# Editing a nanobody against a HalOD1 output domain-containing protein

Target, a HalOD1 output domain-containing protein from Halostella (possibly one domain of it): MNCLQSPNETADGDDLVVRIAERVAEADGVDPMALPPLAEVLDADLLERLLDSADTSVSVGFEYHGHTVVVCGEGEIQLK

Starting nanobody binder, numbered sequentially along the chain: EVQLVESGGGLVQAGGSLRLSCVASGILVSSSPKAWYRQPPGNERDWVATIIQNMMVWADSVKGRFTVSRDNAKNTLYLQMNSLEPEDTATYYCWDSETEIWGQGTLVTVSS

Here is the predicted structure of the unmutated complex.
Amino acid sequence: MNCLQSPNETADGDDLVVRIAERVAEADGVDPMALPPLAEVLDADLLERLLDSADTSVSVGFEYHGHTVVVCGEGEIQLK
Amino acid sequence: EVQLVESGGGLVQAGGSLRLSCVASGILVSSSPKAWYRQPPGNERDWVATIIQNMMVWADSVKGRFTVSRDNAKNTLYLQMNSLEPEDTATYYCWDSETEIWGQGTLVTVSS
């Protein structure tokens, strides 16, 4: 499991929350609107700040709707 | 009085797994960010991972091999270490960010 190659995404901190919900919904075969809001699970501002403020590449993980979600410093999302 | 006590260290062969525990007293494991650090013999103490709120943050060196978790009922922080290599040999410490208290450490030795 590696964040081998990250997209060069220059827009949109709020797009990360949407992308996480979309990835989990896809894995579960449901509409993203059927998932609990990500804000009920974690502090999305803190997530973005942790990823943005790292001097070195770090990974951030959390549990969401039965999945372990891992986000790398470039915004790549992996489900475990 | 606030205390953090690590345990679970020992001798393990390369490729093996080990789970470390950090039992907290006088503070909740959920109350403030907690971290694992390690100090290899003859070297500086290096950050390994942090648990903050419901999120875990890992250094690249342990990504995919180490997992942090906590058990609020036992007031205990865990570090699950898999795929261990000799370079993981170190004294492992848990640390609380609010009080800035360190545990006494638990030695992990990974043999080839």

All structures and binding outcomes here are computed predictions, not measurements.

## 1. p.Ile52Lys

Binder Ile52, in CDR2, rests against Leu46 on a target helix. True or false: relative to the starting design, p.Ile52Lys is predicted to favor binding?

False; predicted binding is far weaker. Lys52 still meets Leu46, but binder Met55 loses target Phe62 and binder Val57 loses target Leu50. A charge beside this nonpolar surface probably unsettles the neighboring packing. The starting design stays.

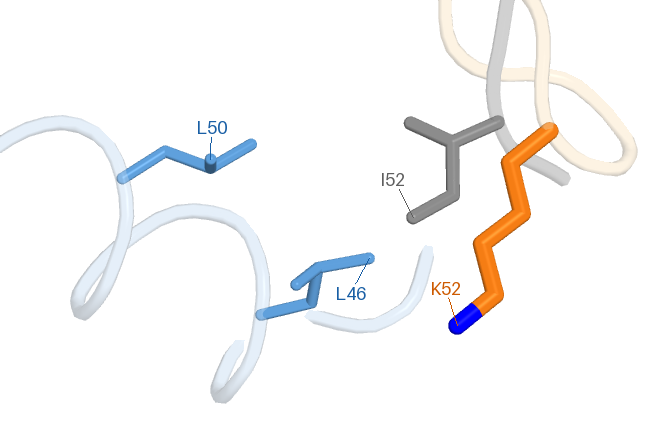
The p.Ile52Lys edit beside target Leu46 and Leu50, with the old side chain gray, the new one orange and target residues blue. Each close-up shows one of several predicted models, with close polar atoms joined by dashes; the text follows the consensus of the predictions, so the two can differ.

## 2. p.Met56Ile

Binder Met56 lies against Gly61 on a target strand, and their backbones share a hydrogen bond. What's the binding verdict on p.Met56Ile?

Indifferent: no real change is predicted, and the edit is not kept. Ile56 retains the backbone bond but gives up the packing against Gly61, which suggests that the methionine side chain contributes little.

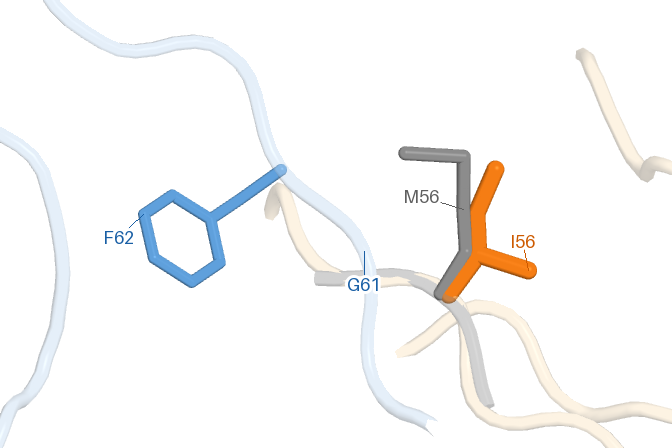
The p.Met56Ile edit with target Gly61 and Phe62.

## 3. p.Val57Leu

Binder Val57 nestles among target Leu50, Val58 and Val60, where a helix, a loop and a strand come together. How would you rate p.Val57Leu for binding?

Harmful, the prediction says, so valine stays. Leu57 reaches Leu50 and Val58 but no longer Val60. Both side chains are hydrophobic, so the likely trouble is shape: leucine is longer and branches farther from the backbone.

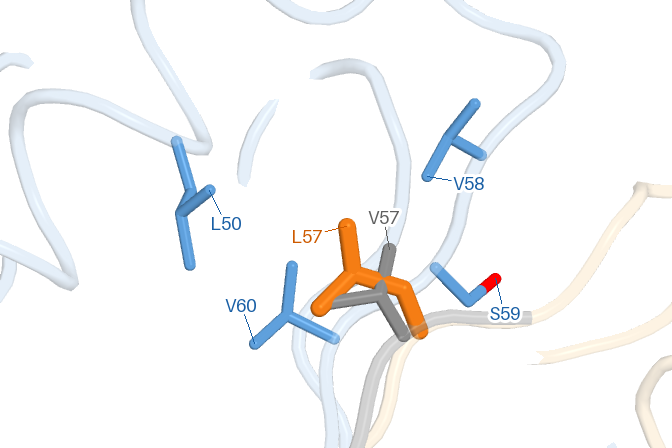
The p.Val57Leu edit among target Leu50, Val58, Ser59 and Val60.

## 4. p.Met56Tyr

Binder Met56 both touches target Gly61 and pairs with its backbone. True or false: compared with the best design so far, p.Met56Tyr is expected to strengthen binding?

False; modelled binding is about the same, and methionine remains. Tyr56 preserves the backbone bond and leans on target Phe62 instead of Gly61. The ring seems to trade one modest contact for another.

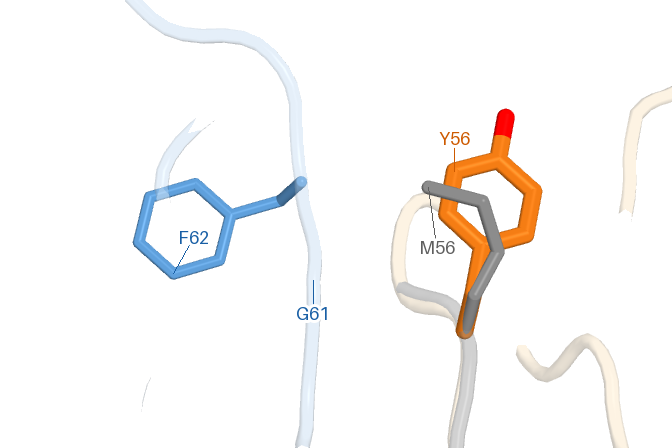
The p.Met56Tyr edit near target Gly61 and Phe62.

## 5. p.Asn54Asp

Binder Asn54 forms a hydrogen bond to the backbone of target Val41. What's the binding verdict on p.Asn54Asp?

Unfavorable: computed binding is weaker, and the edit is dropped. Asp54 loses that bond and only grazes target Gly61 and Phe62. Aspartate matches asparagine in size, but its charged side chain cannot donate a hydrogen bond, which may be what this stretch of backbone requires.

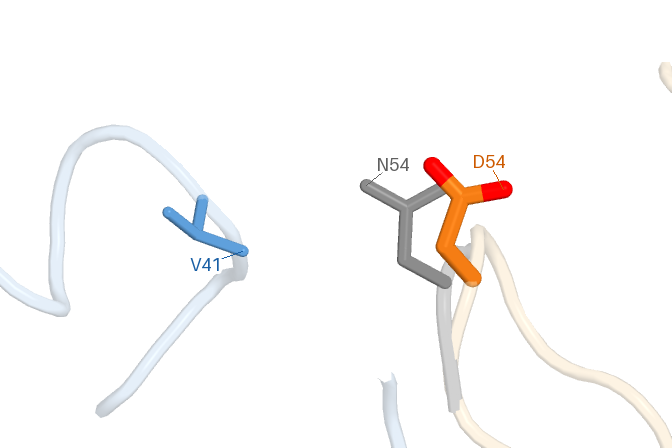
The p.Asn54Asp edit next to target Val41.

## 6. p.Met56Arg

At the interface, binder Met56 engages target Gly61 through packing and a backbone hydrogen bond. How does p.Met56Arg rate as a change to binding?

Beneficial, according to the prediction. Arg56 keeps the backbone bond and adds a salt bridge to target Glu63. Its long, positively charged side chain reaches an acidic partner farther along the strand, which probably explains the gain. This mutant becomes the best design so far.

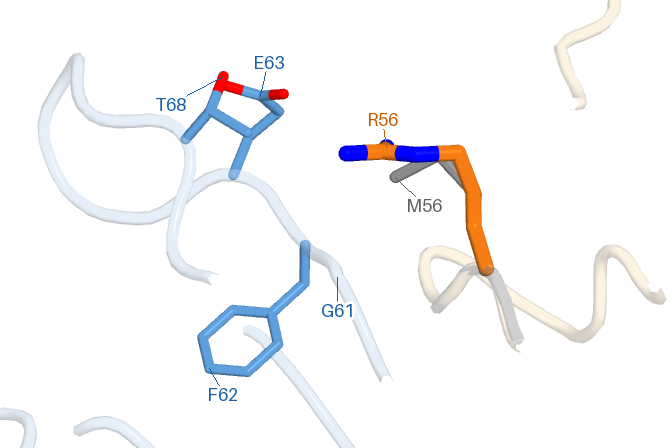
The p.Met56Arg edit with target Gly61, Phe62, Glu63 and Thr68.

## 7. p.Ile52Val

In the design carrying Arg56, binder Ile52 still sits against target Leu46. True or false: p.Ile52Val would improve predicted binding?

False; the prediction hardly moves, and isoleucine is retained. Val52 only brushes target Leu46 and Leu50. Close packing here appears dispensable when the replacement is a similar branched, nonpolar residue.

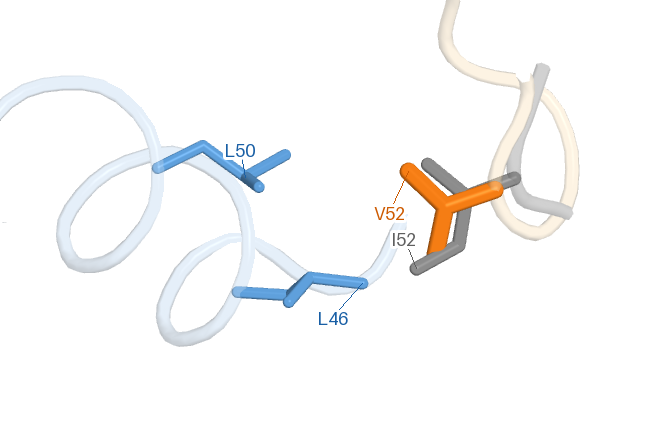
The p.Ile52Val edit beside target Leu46 and Leu50.

## 8. p.Asn54Phe

In the best design so far, binder Asn54 touches target Leu42 as well as bonding to the backbone of target Val41. What's the binding verdict on p.Asn54Phe?

Strongly unfavorable: modelled binding is much weaker, so asparagine stays. Phe54 presses against Val41 without a hydrogen bond, the Leu42 contact goes, and binder Met55 parts from target Phe62. As with aspartate, the missing bond probably matters, and the bulky ring may also disturb its neighbor.

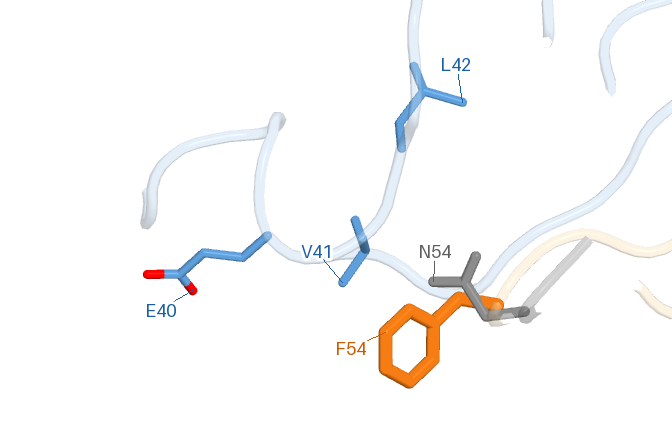
The p.Asn54Phe edit near target Glu40, Val41 and Leu42.

## 9. p.Trp58Tyr

Binder Trp58 shares a backbone hydrogen bond with target Ser59 and spreads over target Ser59, Val60, Gly61 and Val70. How would you rate p.Trp58Tyr for binding?

Very harmful in the prediction, and the edit is discarded. The mutant cannot be placed reliably on the target, so its contacts are unknown. Tyrosine's smaller ring and polar hydroxyl may be a poor substitute for the broad indole across these strands.

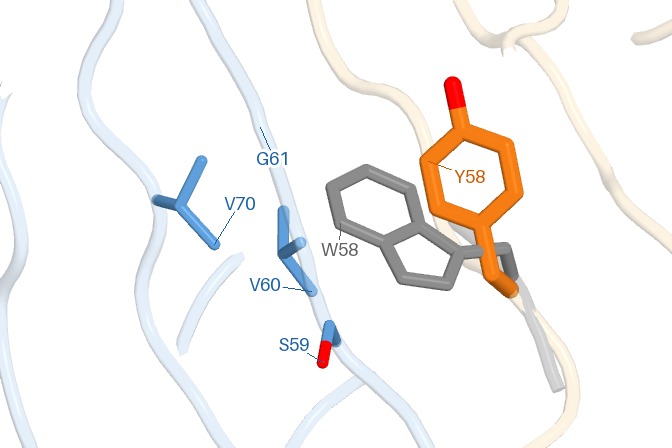
The p.Trp58Tyr edit laid onto the earlier design's pose, with target Ser59, Val60, Gly61 and Val70.

## 10. p.Val57Asp

Binder Val57 contacts target Leu50, Val58 and Val60. True or false: relative to the best design so far, p.Val57Asp is predicted to favor binding?

False; it is expected to weaken binding greatly, and valine stays. No trustworthy arrangement of the complex emerges. A plausible cause is the cost of stripping water from a carboxylate and placing it among hydrocarbon side chains that cannot balance its charge.

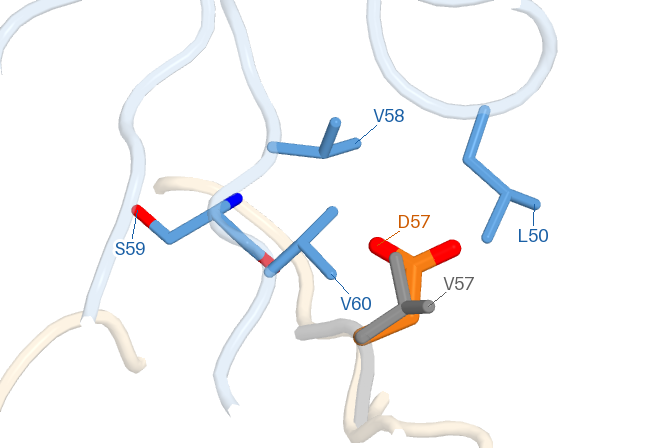
The p.Val57Asp edit overlaid on the earlier design's pose, with target Leu50, Val58, Ser59 and Val60.

## 11. p.Arg56Thr

Binder Arg56 has a backbone hydrogen bond to target Gly61 and a salt bridge to target Glu63. What's the binding verdict on p.Arg56Thr?

Unfavorable: predicted binding weakens, so arginine is kept. Thr56 holds only the backbone bond. Threonine is polar but short and uncharged, and the lost salt bridge is the likely cost.

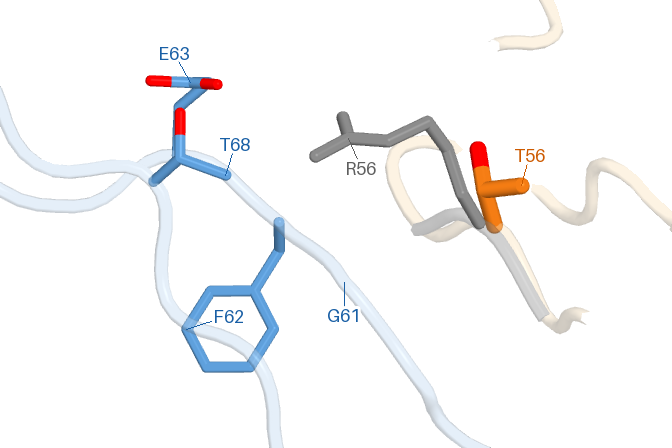
The p.Arg56Thr edit alongside target Gly61, Phe62, Glu63 and Thr68.

## 12. p.Arg56His

Binder Arg56 meets target Gly61 with its backbone and target Glu63 with its side chain. How does p.Arg56His rate for binding?

Harmful, as computed, and the edit is not adopted. His56 stays bonded to Gly61 but makes no salt bridge. Histidine is shorter than arginine and mostly uncharged near neutral pH, so it probably lacks both the reach and the charge for Glu63.

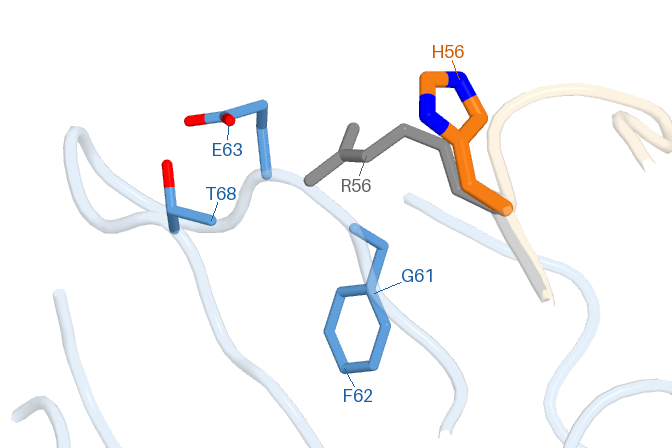
The p.Arg56His edit with target Gly61, Phe62, Glu63 and Thr68.

## 13. p.Ile52Ser

Binder Ile52 leans on target Leu46. True or false: p.Ile52Ser would strengthen modelled binding?

False; modelled binding falls sharply, and isoleucine remains. Ser52 touches and hydrogen-bonds to target Asp43, which binder Met55 now also contacts. Meanwhile, Met55 loses target Leu50 and Phe62, and binder Asn54 loses its bond to target Val41. The new polar contact seems to come with a shift of CDR2 that costs much more than it gains.

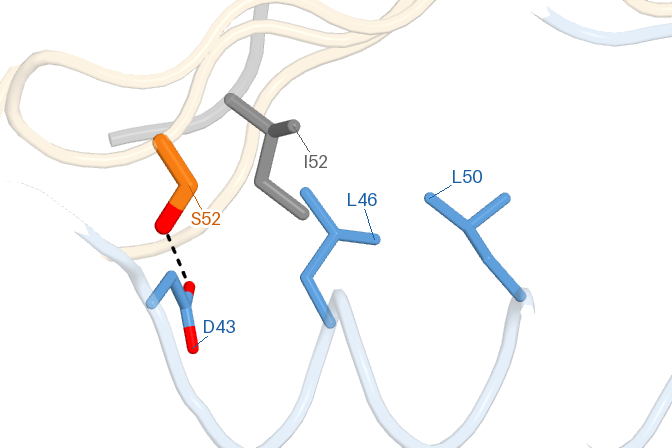
The p.Ile52Ser edit near target Asp43, Leu46 and Leu50.

## 14. p.Arg56Leu

Binder Arg56 pairs its charge with target Glu63 and its backbone with target Gly61. What's the binding verdict on p.Arg56Leu?

Unfavorable: weaker binding is expected, so arginine stays. Leu56 maintains the backbone bond alone. A hydrophobic side chain apparently finds nothing here to make up for the salt bridge.

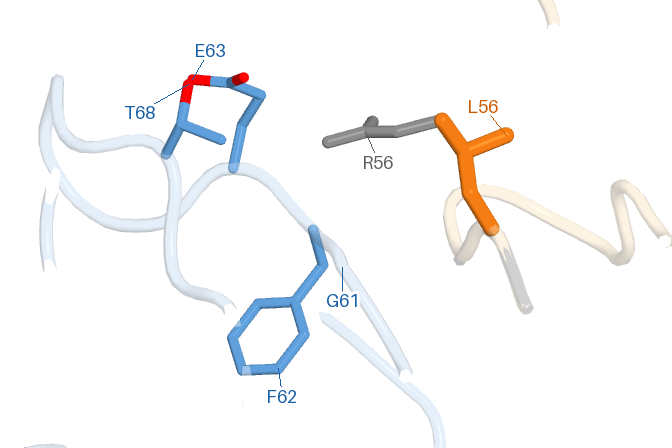
The p.Arg56Leu edit beside target Gly61, Phe62, Glu63 and Thr68.

## 15. p.Ala59Gly

Binder Ala59 makes glancing contact with Ser57 in a target loop. How would you rate p.Ala59Gly for binding?

Beneficial, the prediction says. Gly59 lightly touches target Ser57 and Val58, and binder Arg56 gains packing against target Gly61. These small changes do not fully explain the result, though removing a methyl group and freeing the backbone may let CDR2 settle better along the strand. This mutant, with Arg56 and Gly59, becomes the best design so far.

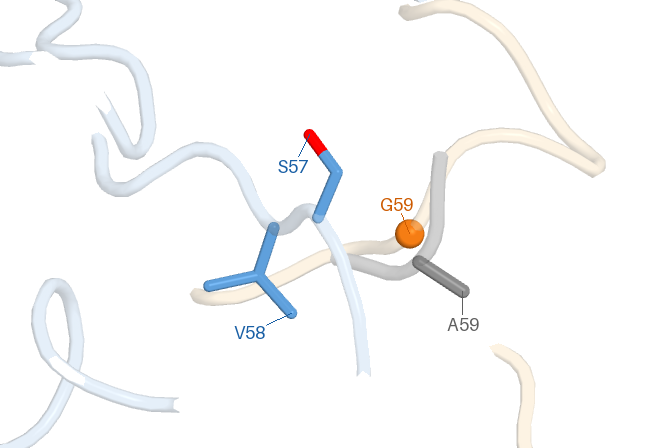
The p.Ala59Gly edit next to target Ser57 and Val58.

## 16. p.Arg56Tyr

Binder Arg56 now lies against target Gly61 while keeping its backbone bond there and its salt bridge to target Glu63. True or false: p.Arg56Tyr is predicted to favor binding?

False; predicted binding declines, and the edit is dropped. Tyr56 retains the bond and packing with Gly61 but has no salt bridge, and binder Asn54 loses target Leu42. Tyrosine matches methionine in mutant 4 yet trails arginine here, consistent with charge supplying the advantage.

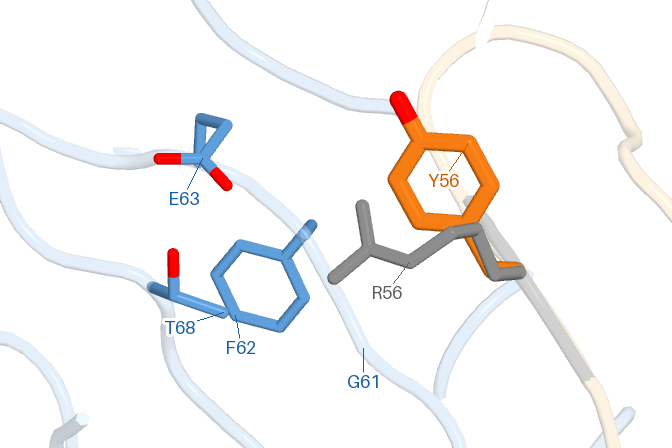
The p.Arg56Tyr edit with target Gly61, Phe62, Glu63 and Thr68.

## 17. p.Trp58Leu

Binder Trp58 covers target Ser59, Val60, Gly61 and Val70, with a backbone hydrogen bond to Ser59. What's the binding verdict on p.Trp58Leu?

Unfavorable: computed binding is weaker, so tryptophan stays. Leu58 keeps the backbone bond but none of the packing, and binder Arg56 no longer rests on Gly61. Leucine is probably too small to span this surface. The contacts do not explain why tyrosine suffers the larger setback.

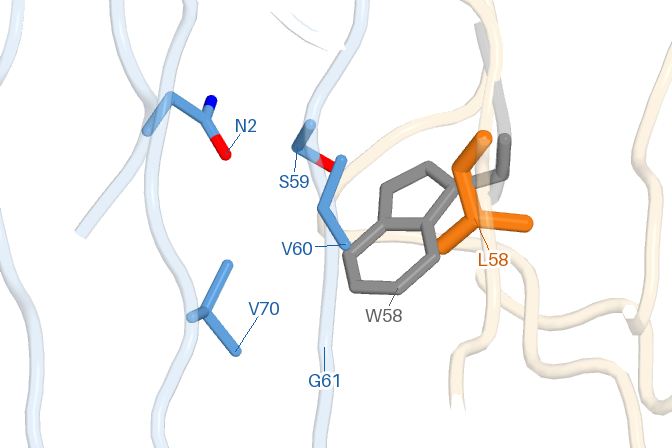
The p.Trp58Leu edit among target Asn2, Ser59, Val60, Gly61 and Val70.

## 18. p.Arg56Phe

Binder Arg56 touches target Gly61, bonds to its backbone and forms a salt bridge with target Glu63. How does p.Arg56Phe rate for binding?

Harmful in the prediction, and arginine is retained. Phe56 has only the backbone bond, and binder Asn54 slips off target Leu42. As with the other replacements for arginine, the absent charge pair is the simplest explanation.

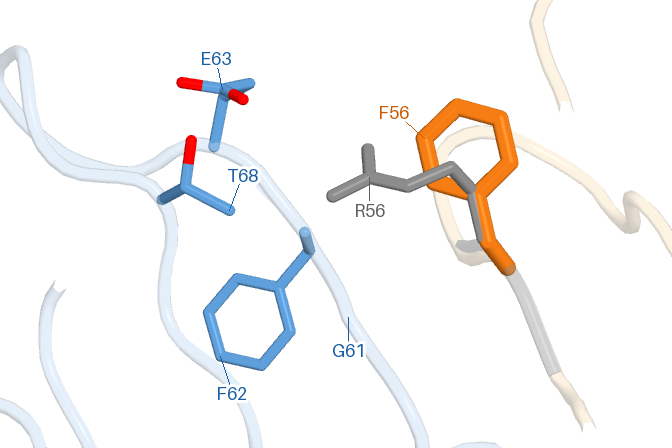
The p.Arg56Phe edit near target Gly61, Phe62, Glu63 and Thr68.

## 19. p.Val57Phe

Binder Val57 sits among target Leu50, Val58 and Val60. True or false: compared with the best design so far, p.Val57Phe is expected to favor binding?

False; it weakens modelled binding, and valine stays. Phe57 reaches the same target residues, but binder Ile52 and Gln53 both lose target Leu46, and binder Met55 loses Leu50. The larger ring probably props the rest of CDR2 away from the helix.

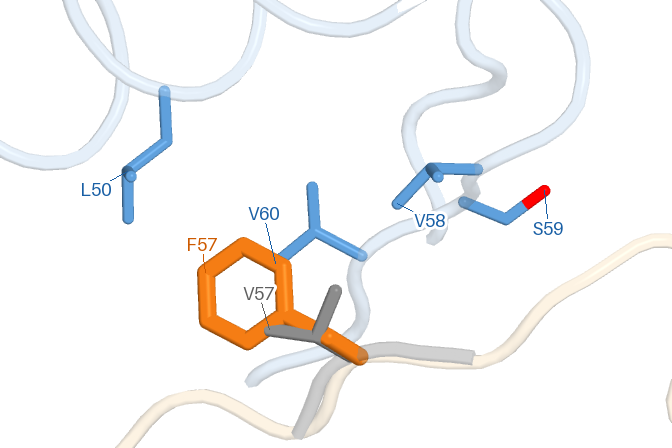
The p.Val57Phe edit with target Leu50, Val58, Ser59 and Val60.

## What this target wants from a binder

The best design overall is mutant 15, which carries p.Met56Arg/p.Ala59Gly. It is predicted to bind far better than the starting nanobody, and its interface is modelled with confidence.

Final sequence: EVQLVESGGGLVQAGGSLRLSCVASGILVSSSPKAWYRQPPGNERDWVATIIQNMRVWGDSVKGRFTVSRDNAKNTLYLQMNSLEPEDTATYYCWDSETEIWGQGTLVTVSS

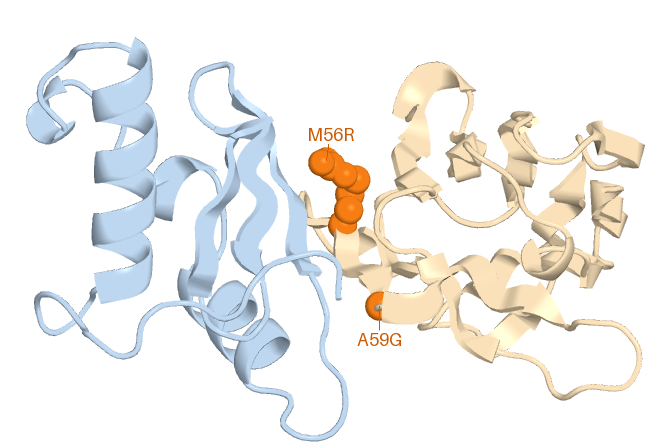
The whole final complex, with the target pale blue, the binder pale orange and the p.Met56Arg/p.Ala59Gly positions as orange spheres.

The predictions favor a CDR2 that runs along the target's strand, with the backbones of binder positions 56 and 58 bonded to target Gly61 and Ser59. At 56 they favor arginine, whose long, positive side chain reaches target Glu63; the other residues tried preserve the backbone bond but miss that partner. At 58 they favor tryptophan's broad ring over tyrosine or leucine, and at 59 glycine over alanine.

Toward the target's hydrophobic patch, the predictions favor a compact valine at binder position 57 and a nonpolar isoleucine or valine at 52. Nearby, asparagine at 54 supplies a hydrogen bond to the backbone of target Val41. Binder Met55 appears central, touching target Leu46, Leu47, Leu50, Val60 and Phe62. It is never edited, but several of the largest predicted losses coincide with its separation from Phe62. Also untested are binder Gln53 against target Leu46, and binder framework residues Trp47 and Asp60 against target Val58 and Ser57, respectively.

The predictions argue against charged or small polar side chains at binder position 52, extra bulk or negative charge at 57, and giving up the amide at 54, the charge at 56 or the indole at 58. They favor edits that add an interaction while leaving the surrounding packing largely intact.